Student: The target is an HTH LytTR-type domain-containing protein from Vagococcus: MKVNYQWNQDMSKNEIDIISHPANELLLSRLKQSVTQHLLSVIDPRNNRTVMLNVTDIEVIETLGHLSFIITRTGESYHYQKRLKDLTYLEAYNLVRINQSTILNLDELVSFTVEQHARLEVCTKNGNQYIVSRHYAKKIKERLS

The starting design is a minibinder of 63 residues: MRSSPPESIALFKEIFKLLVEFRKKAKKGDEKAKREEKKASRRARNFMGNELFDAMDAYYRGQ

Computed backbone of the complex, before any changes:
């Protein structure tokens, strides 16, 4: 298999275009999974084990005081020991900051309601509700359109 | 029932310290603290299970 590279400075740093013959669909699907898949190291607080979590399984990352937690789409909870500011790169996986304490997976949203002071209340597939602060509300509305 | 290692107990205590603080502010009408208390309670219950949570919660409410 011959691989060629082309550089395009106008592309987002978070994008890779792969152009190939359709016969390579299965090979490229595996390559896409390897390139786009990202694992995050978290702690299961029940047994203090390190778990490697696929970021696409995350519904929300949120703080409680100085503590940070990750909640999965299946309702499992993990302790995240680093700062939320270190997770800005996860925006490429549709994990977007919605207030000072919360990063939310926008793929999990089903509805929203406009609240006072230009905030939003959003509801997820699991029935959980989150507040999008005024600072983030415009960006979130545009992504939901 | 699985036993919790010492590091897990320390985390549970930190969560309950936060619960106490959020409950104090919520009694004063702080709406953000009310939401934070509910969130912290839900997370603590998910981590430790209902039986352990109820025992620790009773301890921290009784002071």
């Amino acid at each position: 298999m011959k691989v060629n590279y082309q550089w395009n400075q106008d592309m987002s740093k978070n994008e890779i275009d792969i152009i190939s013959h359709p016969a390579n669909e299965l090979l490229l699907s595996r390559l896409k999974q390897s390139v786009t898949q990202h694992l995050l190291s978290v702690i299961d607080p029940r047994n203090n084990r390190t778990v490697m979590l696929n970021v696409t399984d995350i519904e929300v990352i949120e703080t409680l005081g100085h503590l940070s937690f990750i909640i999965t789409r299946t309702g499992e909870s993990y302790h995240y020991q680093k700062r939320l500011k270190d997770l800005t790169y996860l925006e490429a996986y549709n994990l977007v900051r919605i207030n000072q304490s919360t990063i939310l997976n926008l793929d999990e949203l089903v509805s929203f309601t406009v609240e006072q002071h230009a905030r939003l209340e959003v509801c997820t597939k699991n029935g959980n509700q989150y507040i999008v602060s005024r600072h983030y509300a415009k960006k979130i509305k545009e992504r939901l359109s | 029932m699985r036993s919790s290692p010492p590091e897990s107990i320390a985390l549970f205590k930190e969560i309950f310290k936060l619960l106490v603080e959020f409950r104090k502010k919520a009694k004063k009408g702080d709406e953000k603290a009310k939401r934070e208390e509910k969130k912290a309670s839900r997370r603590a219950r998910n981590f430790m299970g209902n039986e352990l949570f109820d025992a620790m919660d009773a301890y921290y409410r009784g002071q």

Where do they meet?

Tutor: Two binder helices lie against the target's strands, which present Leu64, Leu67, Phe69 and Ile71 alongside the polar Glu62 and Ser77. Target loops add Pro45 to Asn47, Gly65 and His66. All structures here, and all verdicts on whether binding rises, falls or holds, are computed rather than measured.

Student: Let's compare each variant with the parent sequence, meaning the best so far. What does L11V do?

Tutor: Binder Leu11, in helix 1, rests against target Pro45, Leu67 and His79. With valine, computed binding is about level, so the parent sequence stays. The binder shifts and Val11 touches Phe69 in place of Leu67, which may make up for its shorter reach.

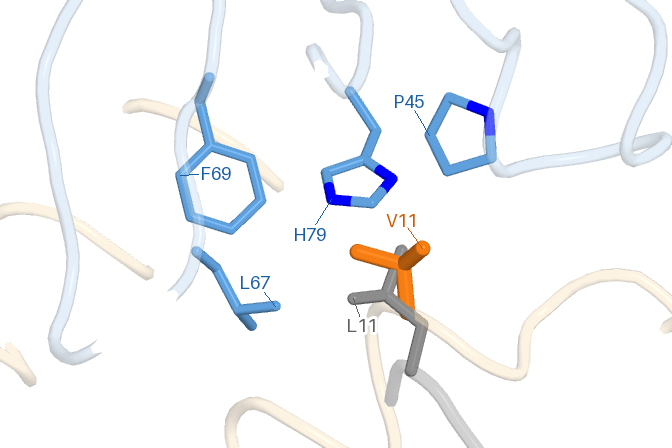
L11V is shown with the old side chain gray, the new one orange, and target Pro45, Leu67, Phe69 and His79 blue. Only one of the repeated predictions is pictured each time, with dashes for its possible hydrogen bonds; some don't hold up in repeat predictions, and the text doesn't count them.

Student: What about S8W?

Tutor: Ser8, in binder helix 1, hydrogen-bonds to the backbone of target Pro45. The modelled interaction gets weaker. The variant cannot be placed reliably, but tryptophan lacks the hydroxyl and probably crowds the target loop.

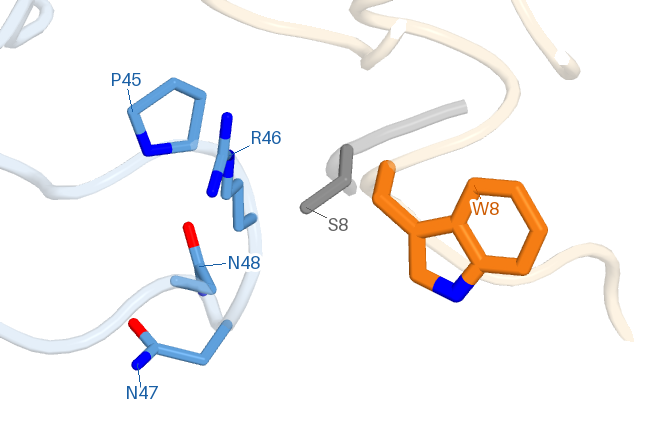
S8W is laid onto the parent's pose beside target Pro45 to Asn48.

Student: And S8L, replacing that same hydrogen-bonding serine?

Tutor: That is a predicted loss, with no dependable arrangement to inspect. Leucine is smaller than tryptophan, yet its side chain cannot supply the hydrogen bond either.

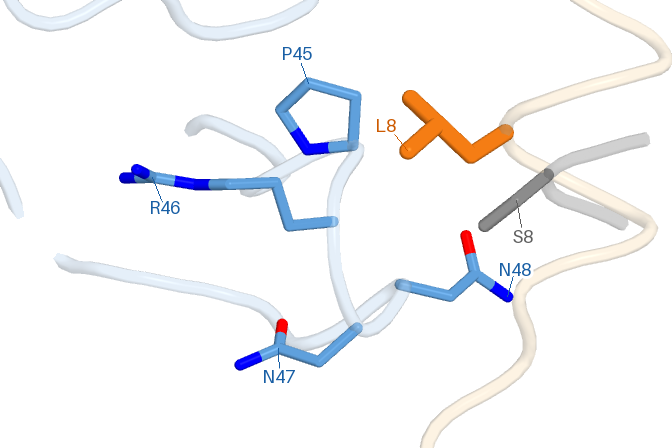
S8L appears with target Pro45, Arg46, Asn47 and Asn48.

Student: How does L11Y fare, where leucine touches target Pro45, Leu67 and His79?

Tutor: Computed binding goes down, and the binder's placement becomes uncertain. Since valine is tolerated, this spot may suit a modest aliphatic group better than a large ring with a polar tip.

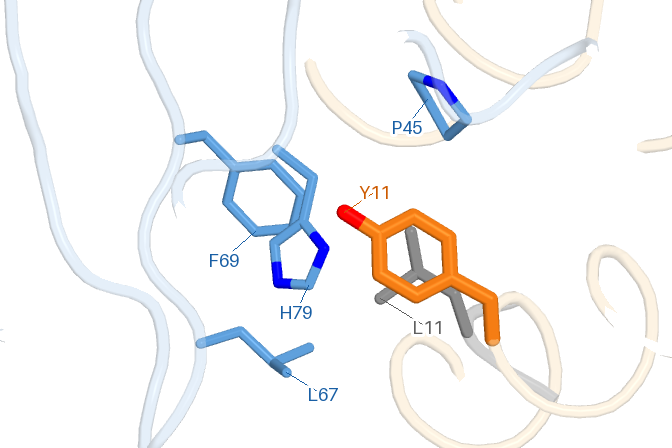
L11Y is overlaid on the parent's pose among target Pro45, Leu67, Phe69 and His79.

Student: What happens with N46E?

Tutor: Asn46, in binder helix 2, hydrogen-bonds to target Ser77. The edit brings a predicted gain and enters the parent sequence. Glu46 keeps that bond, and its charged carboxylate may be a better acceptor. Binder Arg35 also no longer sits near the like-charged target Arg119, although that happens with L11V too, without benefit.

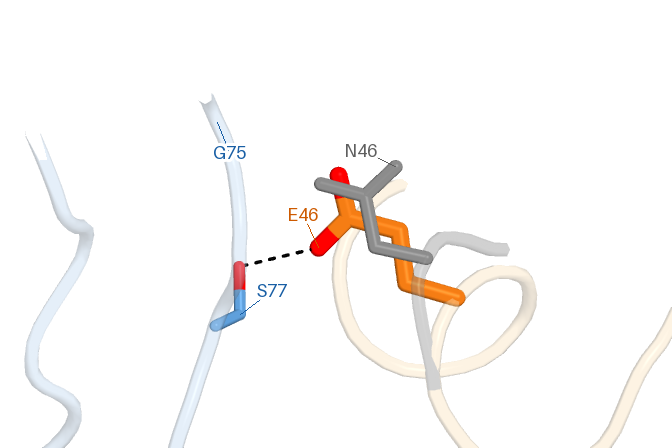
N46E is shown near target Gly75 and Ser77.

Student: What does F22R do?

Tutor: In this parent sequence, binder Phe22 in helix 1 leans on target Leu64. The modelled interaction gets much weaker, and no trustworthy pose emerges. A charged group is presumably a poor substitute for a nonpolar ring covering leucine.

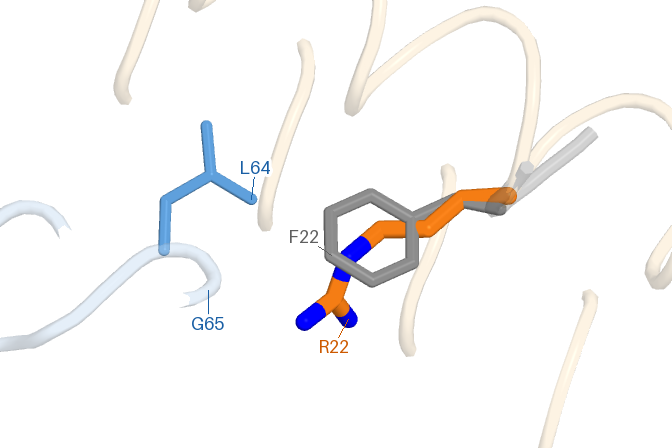
F22R appears beside target Leu64 and Gly65.

Student: And A40T?

Tutor: Binder Ala40 meets the same target Leu64 from helix 2. Computed binding falls sharply. The new contacts are unclear, but threonine adds a branch and a hydroxyl where there may be room only for a methyl group, and it is less suited to a helix.

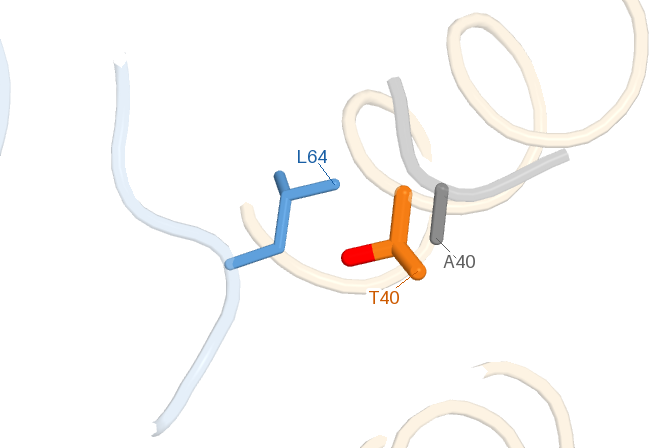
A40T is shown with target Leu64.

Student: What comes of E7N?

Tutor: Glu7, in binder helix 1, lies against target Asn48. The result is a predicted loss. Asn7 only grazes that residue, which suggests that the shorter side chain lacks the reach.

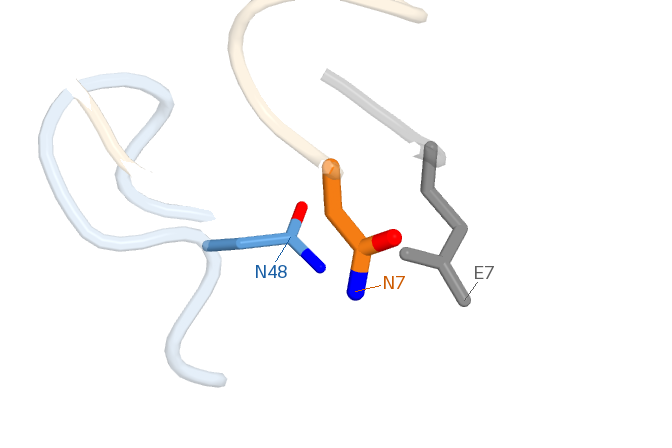
E7N appears next to target Asn48.

Student: How about R43A?

Tutor: Arg43, in binder helix 2, forms a salt bridge with target Glu62 and rests on Ile71. The predicted loss is large, leaving no reliable model of the complex. Alanine cannot pair charges and is probably too short to cover the strands.

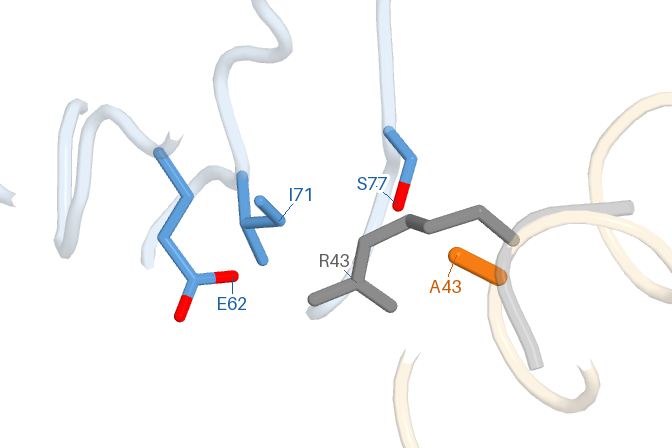
R43A is laid onto the parent's pose near target Glu62, Ile71 and Ser77.

Student: What does S4F do?

Tutor: Ser4 sits in the binder loop before helix 1, without any consistent target contact. Computed binding goes up markedly, and S4F joins N46E in the parent sequence. Phe4 settles against target Arg46, while binder Phe47 loses touch with target Tyr78. Aromatic rings pair well with arginine's flat, charged end, so the edit plausibly extends the interface at its edge.

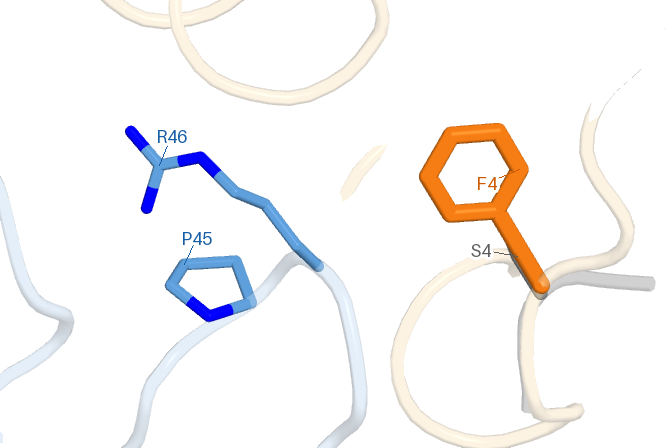
S4F is shown with target Pro45 and Arg46.

Student: And E7K, reversing the charge that lies against target Asn48?

Tutor: The modelled interaction is essentially unchanged, so Glu7 stays. Lys7 maintains the contact. Taken with E7N, this suggests that length matters more here than charge.

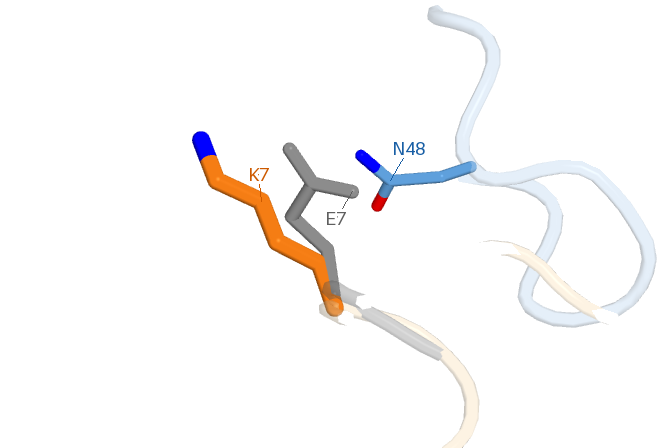
E7K appears beside target Asn48.

Student: What happens with F47R?

Tutor: Binder Phe47, in helix 2, nestles among target Pro45, Phe69 and Ser77. Computed binding drops steeply, and the pose is unresolved. The edit likely forces a charge into a largely nonpolar patch that suits the ring.

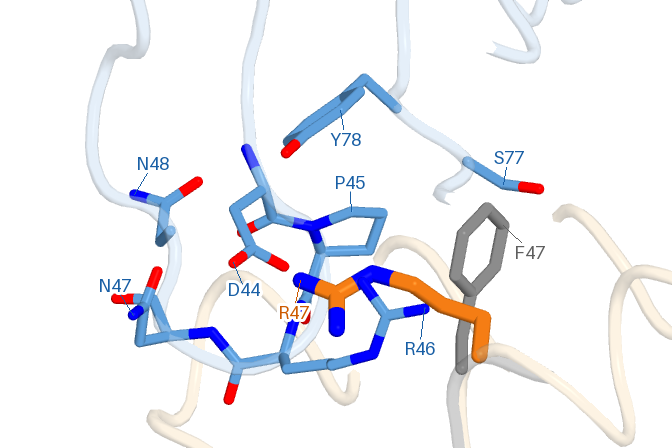
F47R is overlaid on the parent's pose with target Asp44 to Asn48, Ser77 and Tyr78.

Student: How does P5N fare?

Tutor: Pro5, in the binder's opening loop, touches target Asn47 and Asn48. The modelled interaction weakens. Asn5 trades that packing for a hydrogen bond to the backbone of Asn47, which may not repay the loss of proline's fit and rigidity.

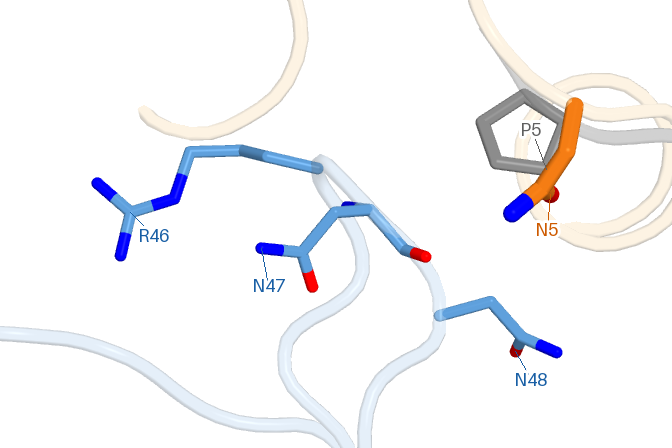
P5N is shown near target Arg46, Asn47 and Asn48.

Student: What about S8I, at the serine bonded to the backbone of target Pro45?

Tutor: It gives a large predicted loss. Ile8 touches target Pro45 and Asn48, but the hydrogen bond is gone. Binder Leu11 leaves target Pro45, and binder Phe22 leaves target Leu64, while new hydrogen bonds form to target Ser101 and Asn128. The bulk seems to displace the binder, and all three replacements point to a need for a small hydrogen-bond donor.

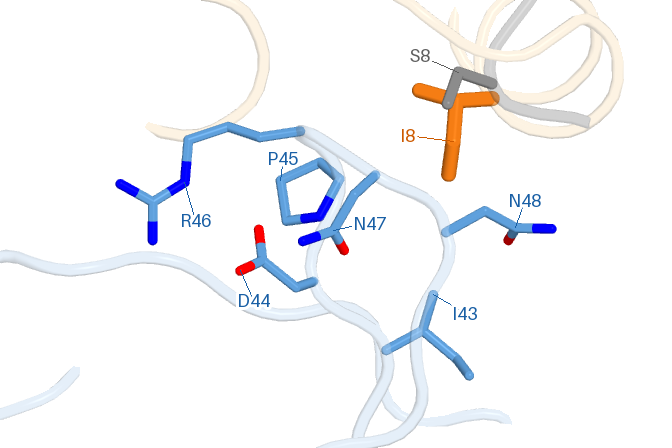
S8I appears with target Ile43 to Asn48.

Student: And R43Y?

Tutor: In the current parent sequence, binder Arg43 lies over target Phe69 and Ile71 and hydrogen-bonds to Ser77. The modelled interaction gets much stronger, so R43Y is carried forward with S4F and N46E. Tyr43 contacts target Glu62, Phe69, Ile71 and Ser77, and hydrogen-bonds to Glu62. A ring with a hydroxyl seems well matched to this nonpolar surface with an acidic rim.

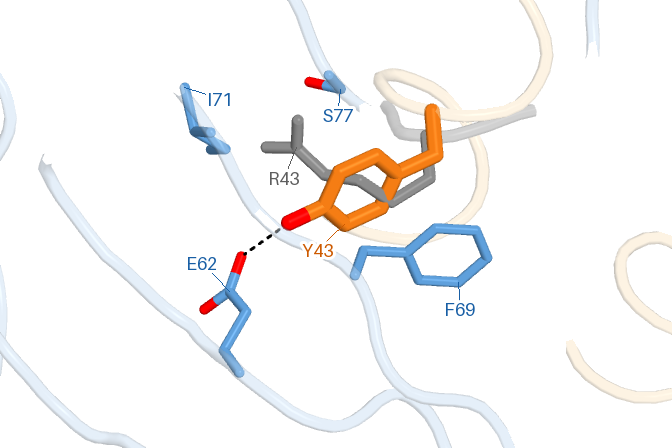
R43Y is shown among target Glu62, Phe69, Ile71 and Ser77.

Student: What does Y43E do, replacing the tyrosine that covers that surface and bonds to target Glu62?

Tutor: Computed binding goes far down, with no settled placement for the binder. Glutamate removes the ring and would probably be repelled by Glu62.

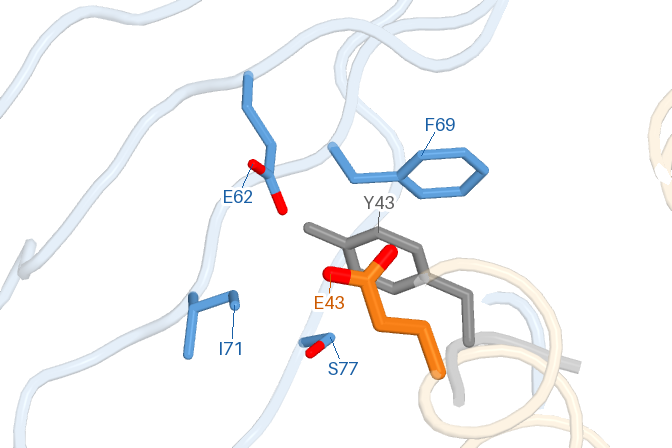
Y43E is laid onto the parent's pose with target Glu62, Phe69, Ile71 and Ser77.

Student: And Y43V, at the same tyrosine?

Tutor: The predicted loss is again large. Of tyrosine's target partners, Val43 keeps only Phe69. As with alanine, being nonpolar appears insufficient without the reach that arginine or tyrosine provides.

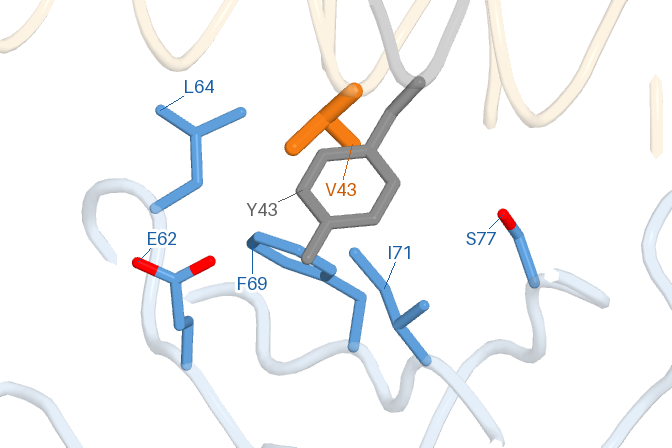
Y43V appears with target Glu62, Leu64, Phe69, Ile71 and Ser77.

Student: What comes of R42W?

Tutor: Arg42, in binder helix 2, makes a salt bridge with target Glu62. Computed binding holds about steady, and the parent sequence keeps arginine. Trp42 rests on target Ile71 and Ser77 instead. Target Leu64 exchanges binder Leu18 and Ala40 for Glu36 and Tyr43, and binder Lys39 loses its bond to the backbone of target Thr63. The new contacts may simply offset those lost.

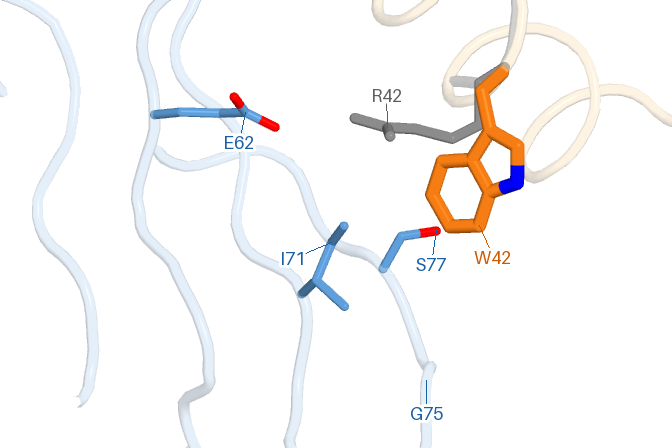
R42W is shown near target Glu62, Ile71, Gly75 and Ser77.

Student: Which variant ranks best overall?

Tutor: The one carrying S4F, R43Y and N46E, which has a confidently modelled interface and a large predicted gain over the start: MRSFPPESIALFKEIFKLLVEFRKKAKKGDEKAKREEKKASRYAREFMGNELFDAMDAYYRGQ

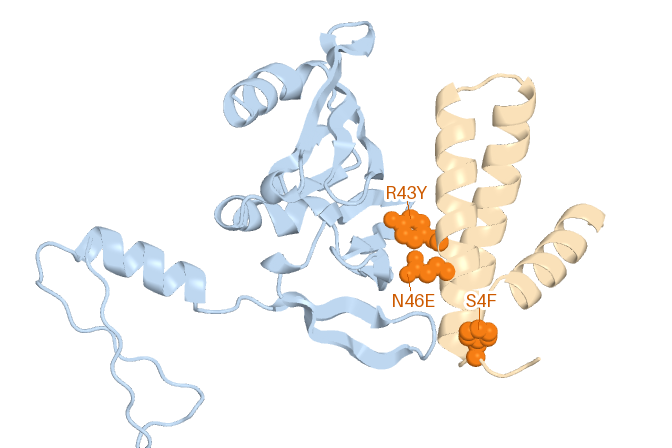
The whole complex has the target pale blue and the binder pale orange, with the S4F, R43Y and N46E side chains as orange spheres.

Student: So what does this target want from a binder?

Tutor: The predictions favor a nonpolar core, with binder Leu11, Ile15, Leu18, Phe22, Ala40 and Phe47 covering target Pro45, Leu64, Leu67 and Phe69. Within it, they favor rings at 22 and 47, a modest aliphatic side chain at 11 and a very small one at 40. The largest predicted gains come from aromatic residues: Phe4 against target Arg46, and Tyr43 spanning the strands to target Glu62.

Around the core, they favor Pro5 in the loop, a long side chain at 7 and the small Ser8 bonded to the target backbone. Glutamate suits binder position 46, where in the best design it bonds to target Ser77 and forms a salt bridge with target Arg46. Binder Lys39 and Arg42 pair with target Glu62, though 42 also tolerates tryptophan.

They argue against bulk at 8, tyrosine at 11, threonine at 40, arginine at 22 or 47, asparagine at 5 or 7, and a short or acidic side chain at 43.